The starting design is a 114-residue nanobody that sits against a mosquito (Culicidae) farnesoic acid O-methyl transferase domain-containing protein, possibly just one domain of it. All structures and binding changes described here are a computer model's predictions, not experimental observations.

Target: MKVVLLVALVQFSAASRSYHGNNVNTFEATYGCLQYSTNHGYEYAHPYYSTAKFENLKVTPGNVTYMRMGVLARNDGHIRLSPVEYPYDKTEMNELVLSGWANTAIEIRRYTRTDHKTRINNRVFLHTRSDGLLSEFSPMMFTMSIDTHGNVRLVKDGDEYPFIEFKDPKISFKYIGFCNWDAPAIYFFDCPFEVDHRKCEGIAFT

Starting nanobody: QVQLQESGGGLVQAGGSLRLSCAASGSSIKSYDVGWYRQAPGKQREFVAISFSLSTVYAGSVKGRFTISRDNAKNTVYLQMNSLEPEDTAVYYCNVQRGPYDYWGQGTQVTVSA

Folding the sequences together gives this model.
């Protein structure tokens, strides 16, 4: 083992403080994520990020893809799953509306996007109650899994069971986009599955 | 909070015309994209027409025969359907869209006899 001790000491000095033995800083869960923040609204031409550039995706031998993300908003977490970076020429794509309707419902969609403002042929795969899923004070971190048959699950950090399951046999995307509606939103994406406090000091632990 | 009520459906012979209306209440429609969809028995709801920004888009099967319009003063959306064919037989739904949300009416039946 190399001189890990020197780097480990720096890692320990950067560790979060705990209150009453618990870590009360819920934003530590976002450590190592990429971030997108917006208050521009649903109809703004928000960027789409190539999943080919993500460093933390996990793909199992059975070809199940896992990606960890987070949303900080009082309502309306919007995750757009697009086959192309600029889906403005009659492009079929999926959208997850996490706690729309003032933080009360989740809706899972596929539609054809005609420009940055407008969609047609909206097909709803799921519309369900979600009272209080999001908060502007604490990021809601979750992992999305997608298998080869289009089965999709969303599981919060620390939970055993998904808060959302649906099936879209046509789900296929290379880009992830994010937007907001009437509240500002911060998105965390390409998140590590394990928060490694040692990485910021250059120490590698296993 | 917008509520939509369609009217103007009915039975018509092939080659005939109908004008569907969709009265909106609870909110002004002038800030919405407005549209029409239809659903035939045993089929998925399909796009017919939408008016958004400065553009109008029609499904290929109705282009040239159907015209969407609106009257913001009456808070009403219209679908003028000409040269009707038996394949146009469906329940027609009004739709308005703003941002991430859609609002739907309960539908009006259109039946086109041969």
């Amino acid at each position: 083992m190399k001189v890990v001790l020197l780097v480990a000491l720096v890692q320990f000095s950067a560790a979060s403080r705990s209150y009453h033995g618990n870590n009360v800083n819920t934003f530590e869960a976002t450590y190592g994520c990429l971030q997108y923040s917006t208050n521009h609204g649903y109809e703004y031409a928000h960027p789409y990020y190539s999943t080919a550039k993500f460093e933390n995706l996990k793909v199992t031998p059975g070809n199940v893809t896992y990606m960890r993300m987070g949303v900080l908003a009082r309502n309306d977490g919007h995750i757009r799953l697009s086959p192309v970076e600029y889906p403005y020429d009659k492009t079929e794509m999926n959208e997850l509306v996490l706690s729309g309707w003032a933080n009360t419902a989740i809706e899972i969609r596929r539609y054809t996007r005609t420009d940055h403002k407008t969609r047609i042929n909206n097909r709803v795969f799921l519309h369900t109650r979600s009272d209080g899923l999001l908060s502007e004070f604490s990021p809601m971190m979750f992992t999305m899994s997608i298998d080869t048959h289009g089965n999709v699950r969303l599981v919060k950090d620390g939970d055993e069971y998904p808060f959302i399951e649906f099936k879209d046999p046509k789900i296929s995307f290379k880009y992830i986009g994010f937007c907001n509606w009437d509240a500002p939103a911060i998105y965390f994406f390409d998140c590590p599955f394990e928060v490694d406090h040692r990485k910021c000091e250059g120490i590698a632990f296993t | 909070q917008v509520q939509l009520q369609e009217s103007g459906g009915g039975l018509v012979q092939a080659g005939g015309s109908l004008r569907l209306s969709c009265a909106a209440s609870g909110s002004s429609i002038k800030s919405y994209d407005v549209g029409w969809y239809r659903q035939a028995p045993g089929k998925q709801r399909e796009f017919v027409a939408i008016s958004f920004s400065l553009s109008t888009v029609y499904a290929g099967s109705v282009k040239g025969r159907f015209t969407i319009s609106r009257d913001n003063a009456k808070n009403t959306v219209y679908l003028q359907m000409n040269s009707l064919e038996p394949e146009d037989t469906a329940v027609y739904y009004c739709n308005v869209q703003r941002g991430p949300y859609d609002y739907w009416g309960q539908g009006t039946q259109v039946t086109v006899s041969a």

Residues are numbered sequentially along each chain, not by an antibody scheme. The nanobody's CDR3 loop lies against target Arg119 and reaches Tyr42, Asp76, His78, Trp101, Arg109 and Trp181. Asp33 in CDR1 and Ile50 and Phe52 in CDR2 meet the target strand at Thr118 and Ile120, while framework Tyr37 and Phe47 reach target Asn121. Each variant is built on the baseline, the best design so far, and compared with it.

## Variant 1: CDR3 position 98

With p.Arg98Tyr, the nanobody is expected to be a much weaker binder. Arg98 only grazes target Trp181, and the tyrosine variant cannot be placed with confidence. So light a contact does not explain the loss; perhaps arginine's charge or flexibility supports the loop.

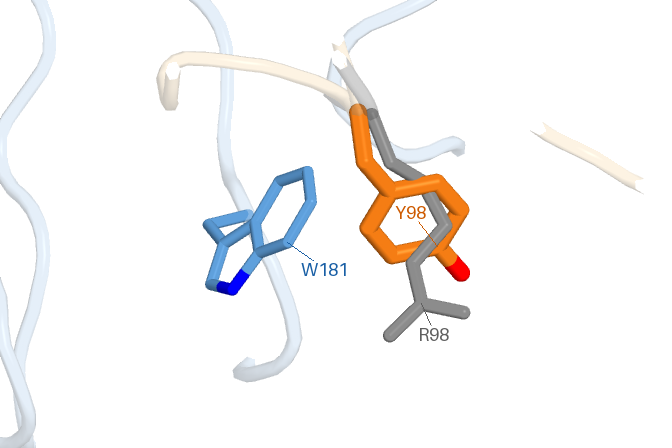
The p.Arg98Tyr edit near target Trp181, with the old side chain gray, the new one orange and target residues blue. Dashes in these pictures mark polar contacts in a single prediction; the text follows the consensus of the predictions, so the two can differ.

## Variant 2: CDR3 position 99

The edit p.Gly99Asp is predicted to be very harmful. Gly99 hydrogen-bonds through its backbone to target Arg119, and with aspartate no reliable pose emerges. An acid near arginine looks attractive, but any side chain here may crowd the interface or restrict the backbone.

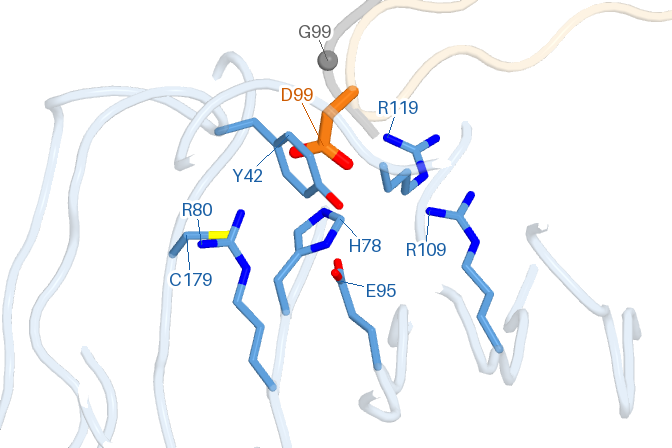
The p.Gly99Asp edit laid onto the baseline pose, near target Tyr42, Arg109 and Arg119.

## Variant 3: CDR3 position 102

By the model, p.Asp102Glu makes binding far less likely. Asp102 forms a salt bridge with target Arg119 and a hydrogen bond to Asn122. Glutamate keeps the charge, yet the complex becomes uncertain, suggesting that its extra methylene puts the carboxylate in the wrong place.

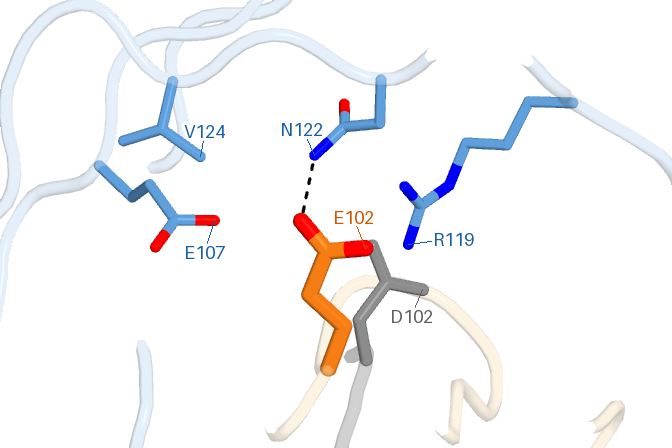
The p.Asp102Glu edit beside target Arg119 and Asn122.

## Variant 4: CDR3 position 102

The p.Asp102Asn variant is expected to be a far weaker binder. Asparagine is about the size of aspartate but cannot form the salt bridge to target Arg119, and the model finds no convincing arrangement. Together with glutamate, this implies that both charge and length matter.

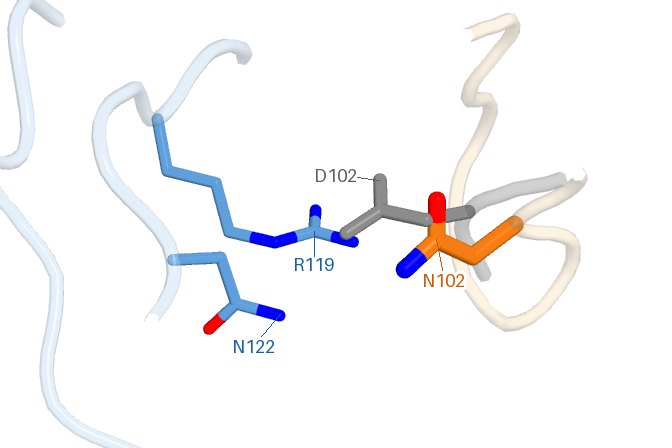
The p.Asp102Asn edit laid onto the baseline pose, with target Arg119 and Asn122.

## Variant 5: CDR3 position 101

Making p.Tyr101Thr is predicted to do great harm. The nanobody's Tyr101 stacks against target Trp101 and Trp181, and hydrogen-bonds to target Asp76 and the Trp101 backbone. Threonine, which yields no dependable pose, has a hydroxyl but is probably too short to reach these partners.

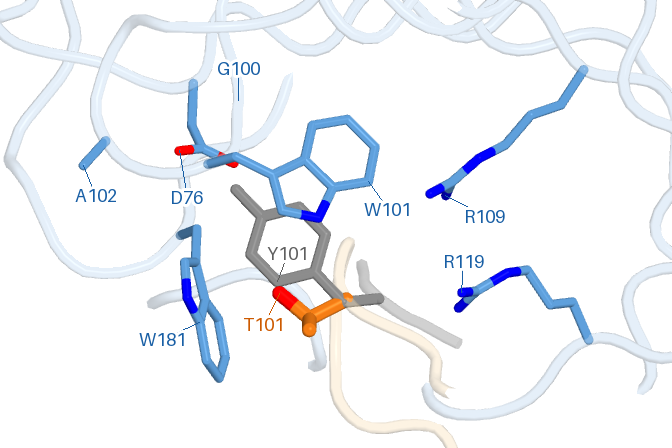
The p.Tyr101Thr edit laid onto the baseline pose, near target Asp76, Trp101 and Trp181.

## Variant 6: CDR3 position 101

A nanobody carrying p.Tyr101Leu is much less likely to bind, by the model. Leucine could offer the target tryptophans a hydrophobic surface, but it has neither a flat ring nor a polar group for target Asp76. Its placement is unresolved, so hydrophobicity alone seems insufficient.

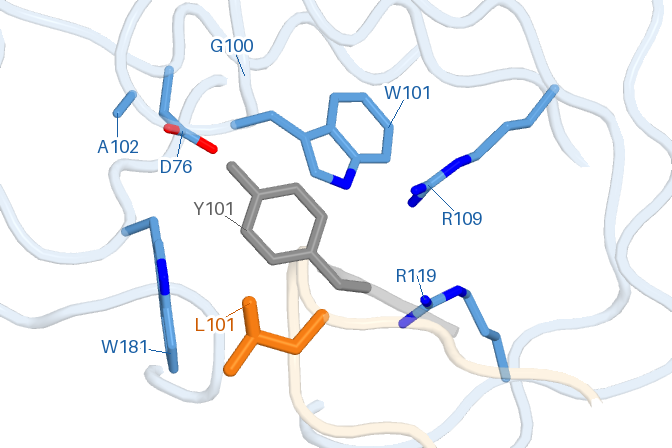
The p.Tyr101Leu edit laid onto the baseline pose, with target Asp76, Trp101 and Trp181.

## Variant 7: CDR3 position 101

For p.Tyr101Phe, the prediction is a much weaker binder. Phenylalanine keeps the ring that rests against the target tryptophans and removes only the hydroxyl, yet confidence in the complex is lost. This points to the hydroxyl's hydrogen bonding, around target Asp76, as a key part of tyrosine's role.

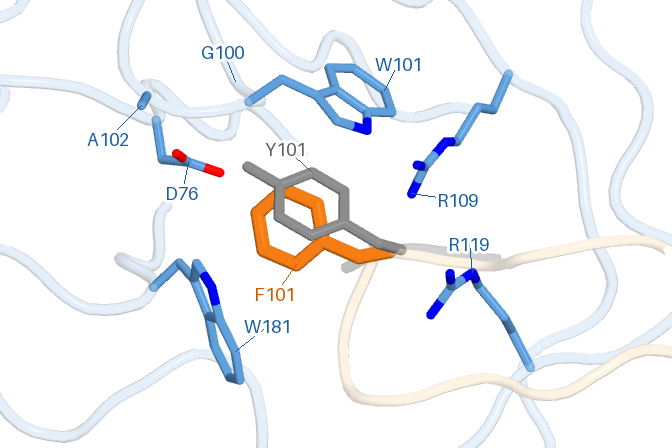
The p.Tyr101Phe edit laid onto the baseline pose, among target Asp76, Trp101 and Trp181.

## Variant 8: CDR3 position 100

The model predicts that p.Pro100Val is strongly harmful. Pro100 nestles against target Tyr42, His78 and Trp181, while its backbone hydrogen-bonds to Arg109 and Arg119. Valine is similar in size but gives no trustworthy pose. Proline's ring probably holds the backbone in the shape these contacts require.

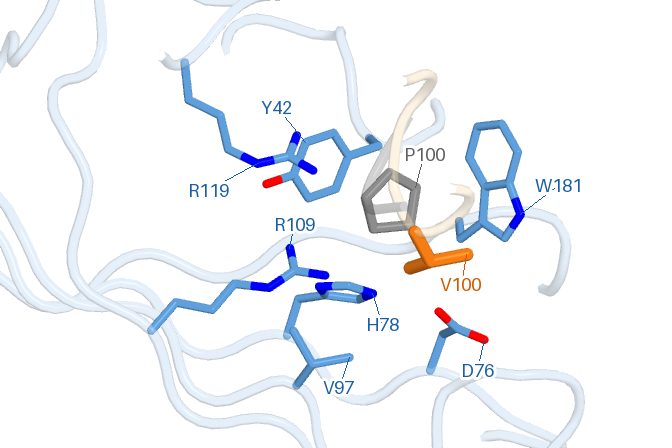
The p.Pro100Val edit laid onto the baseline pose, near target Tyr42, His78, Arg109 and Trp181.

## Variant 9: CDR2 position 50

With p.Ile50Tyr, binding becomes far less likely in the model. Ile50 rests on target Ile120, a simple pairing of aliphatic side chains. The tyrosine variant has no well-defined position on the target, plausibly because its long ring cannot fit against the strand.

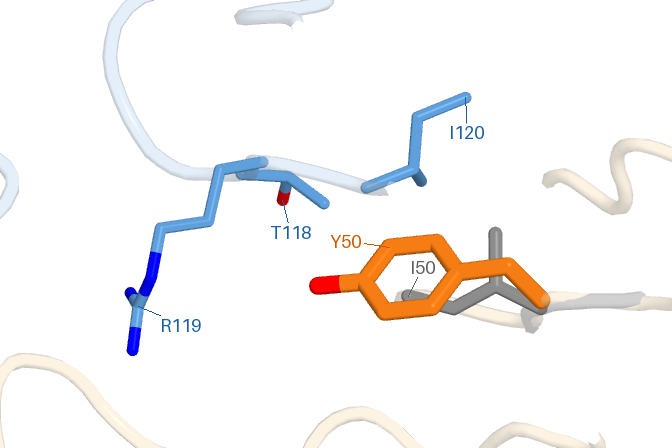
The p.Ile50Tyr edit laid onto the baseline pose, beside target Thr118, Arg119 and Ile120.

## Variant 10: CDR3 position 101

The edit p.Tyr101Trp is expected to give a much weaker binder. An indole offers more aromatic surface to target Trp101 and Trp181, but it is bulkier and lacks tyrosine's hydroxyl for target Asp76. The model cannot settle on a pose. All the replacements so far suggest that this site needs a hydroxyl held at the end of a ring.

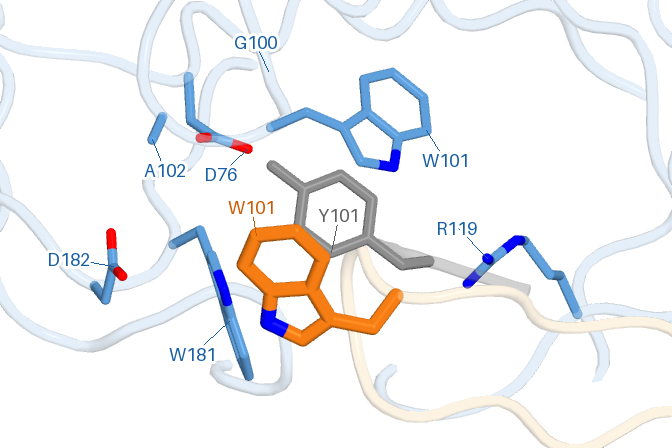
The p.Tyr101Trp edit laid onto the baseline pose, near target Asp76, Trp101 and Trp181.

## Variant 11: CDR3 position 99

Introducing p.Gly99Val is predicted to be severely harmful. With no credible complex, it is unknown whether the backbone hydrogen bond to target Arg119 survives. Since a nonpolar side chain fares as poorly as an acidic one, the likely requirement is glycine's small size or backbone freedom.

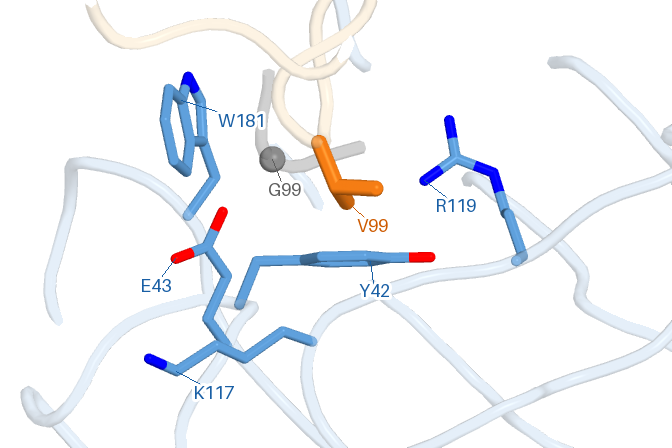
The p.Gly99Val edit laid onto the baseline pose, near target Tyr42, Arg119 and Trp181.

## Variant 12: CDR2 position 55

The edit p.Ser55Thr is predicted to be helpful. Neither serine nor threonine keeps a steady contact with the target here, so the contacts do not explain the gain. Threonine's added methyl might steady CDR2. The edit is carried forward into the baseline.

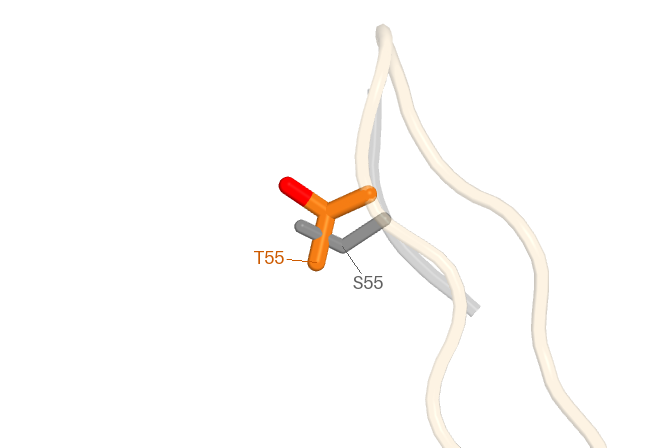
The p.Ser55Thr edit, with no target residue close enough to be drawn.

## Variant 13: CDR2 position 57

Adding p.Val57Tyr is expected to produce a far weaker binder. Val57 has no persistent target contact, and the tyrosine variant cannot be positioned reliably. No lost contact accounts for this, though a large ring could obstruct the approach to the target. The baseline keeps valine.

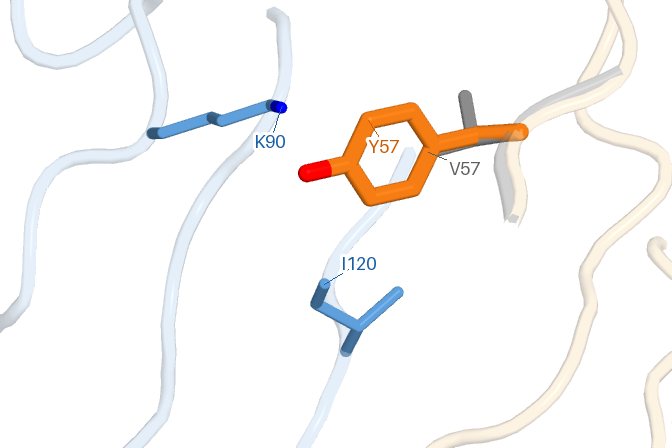
The p.Val57Tyr edit laid onto the baseline pose, with target Lys90 and Ile120.

## Variant 14: CDR2 position 52

With p.Phe52Ser, the nanobody is expected to be a much stronger binder. Phe52 lies against target Thr118, whereas serine only brushes Asp115, Lys117 and Thr118. Nearby, the nanobody's Leu54 gains packing against target Asp115 and His116. Removing the bulky ring appears to let CDR2 settle closer to this polar stretch. The edit joins p.Ser55Thr in the baseline.

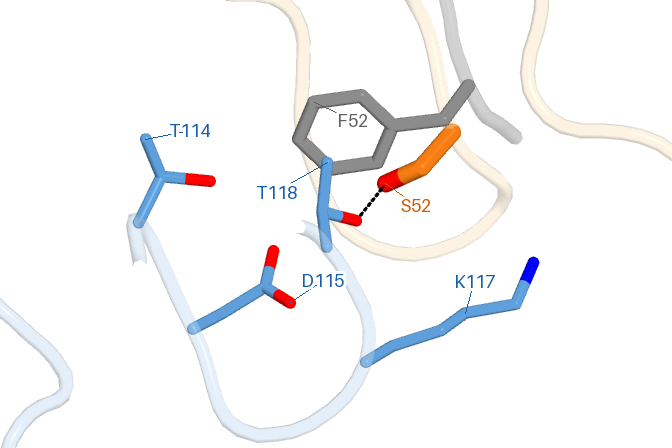
The p.Phe52Ser edit beside target Thr114, Asp115, Lys117 and Thr118.

## Variant 15: CDR3 position 100

By the model, p.Pro100Leu leaves the nanobody much less likely to bind. Leucine brings more hydrophobic bulk to the site that proline fills among target Tyr42, His78 and Trp181, but the resulting pose is doubtful. As with valine, losing proline's compact ring and backbone restraint is a plausible cause. Proline stays.

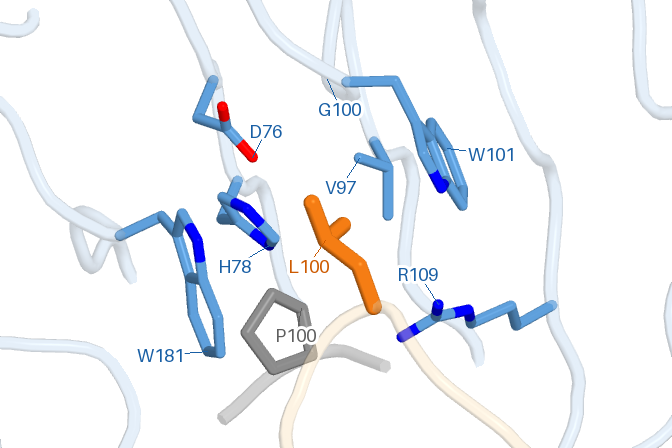
The p.Pro100Leu edit near target His78, Trp101, Arg109 and Trp181.

## Variant 16: CDR1 position 33

The p.Asp33Pro variant is expected to be a stronger binder. In the current baseline, Asp33 forms a salt bridge with target Lys117 and a hydrogen bond to Thr118; proline packs against those residues instead. The nanobody's Ser52 gains a hydrogen bond to target Asp115, while Gly99 loses a backbone hydrogen bond that the baseline makes to target Glu43. Close packing and a better-seated CDR2 may outweigh the lost polar contacts. The edit is kept.

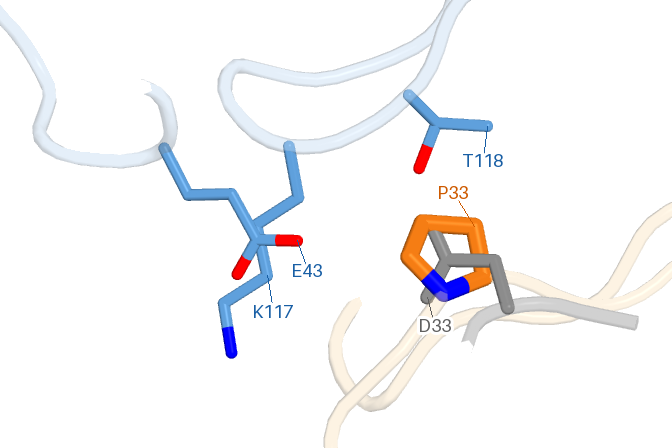
The p.Asp33Pro edit with target Glu43, Lys117 and Thr118.

## The resulting design

The best design overall is p.Asp33Pro/p.Phe52Ser/p.Ser55Thr. It is expected to be a much stronger binder than the start, and its interface is modelled with confidence.

Final nanobody: QVQLQESGGGLVQAGGSLRLSCAASGSSIKSYPVGWYRQAPGKQREFVAISSSLTTVYAGSVKGRFTISRDNAKNTVYLQMNSLEPEDTAVYYCNVQRGPYDYWGQGTQVTVSA

CDR3 is unchanged in sequence, while CDR2 now spreads along the target from Thr114 to Ile120. Ser53 hydrogen-bonds to target Lys117, Val57 rests on Thr114, and Thr55, which had no steady contact when introduced, hydrogen-bonds to Asp115.

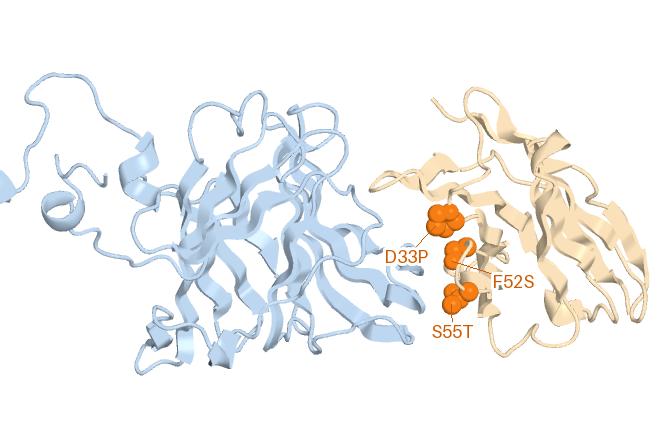
The whole final complex, with the target pale blue, the nanobody pale orange and side chains that differ from the start as orange spheres.

## What this target wants

The predictions favor keeping the CDR3 core intact: arginine at 98, glycine at 99, proline at 100 against the target's aromatic residues, tyrosine at 101 to reach target Asp76, and aspartate at 102 to pair with target Arg119. Even conservative replacements at 101 and 102 are predicted to be very harmful. Nanobody Gln97, Tyr37 and Phe47 also contact the target from Arg119 to Asn121, but are untested.

Along the target from Thr114 to Ile120, the predictions favor compact nanobody side chains: proline at 33, isoleucine at 50, serine at 52, threonine at 55 and valine at 57, with Leu54 packing against target Asp115 to Lys117. They argue against aromatic bulk at 50, 52 and 57, and against giving up glycine or proline in CDR3 for a larger or more flexible hydrophobic contact.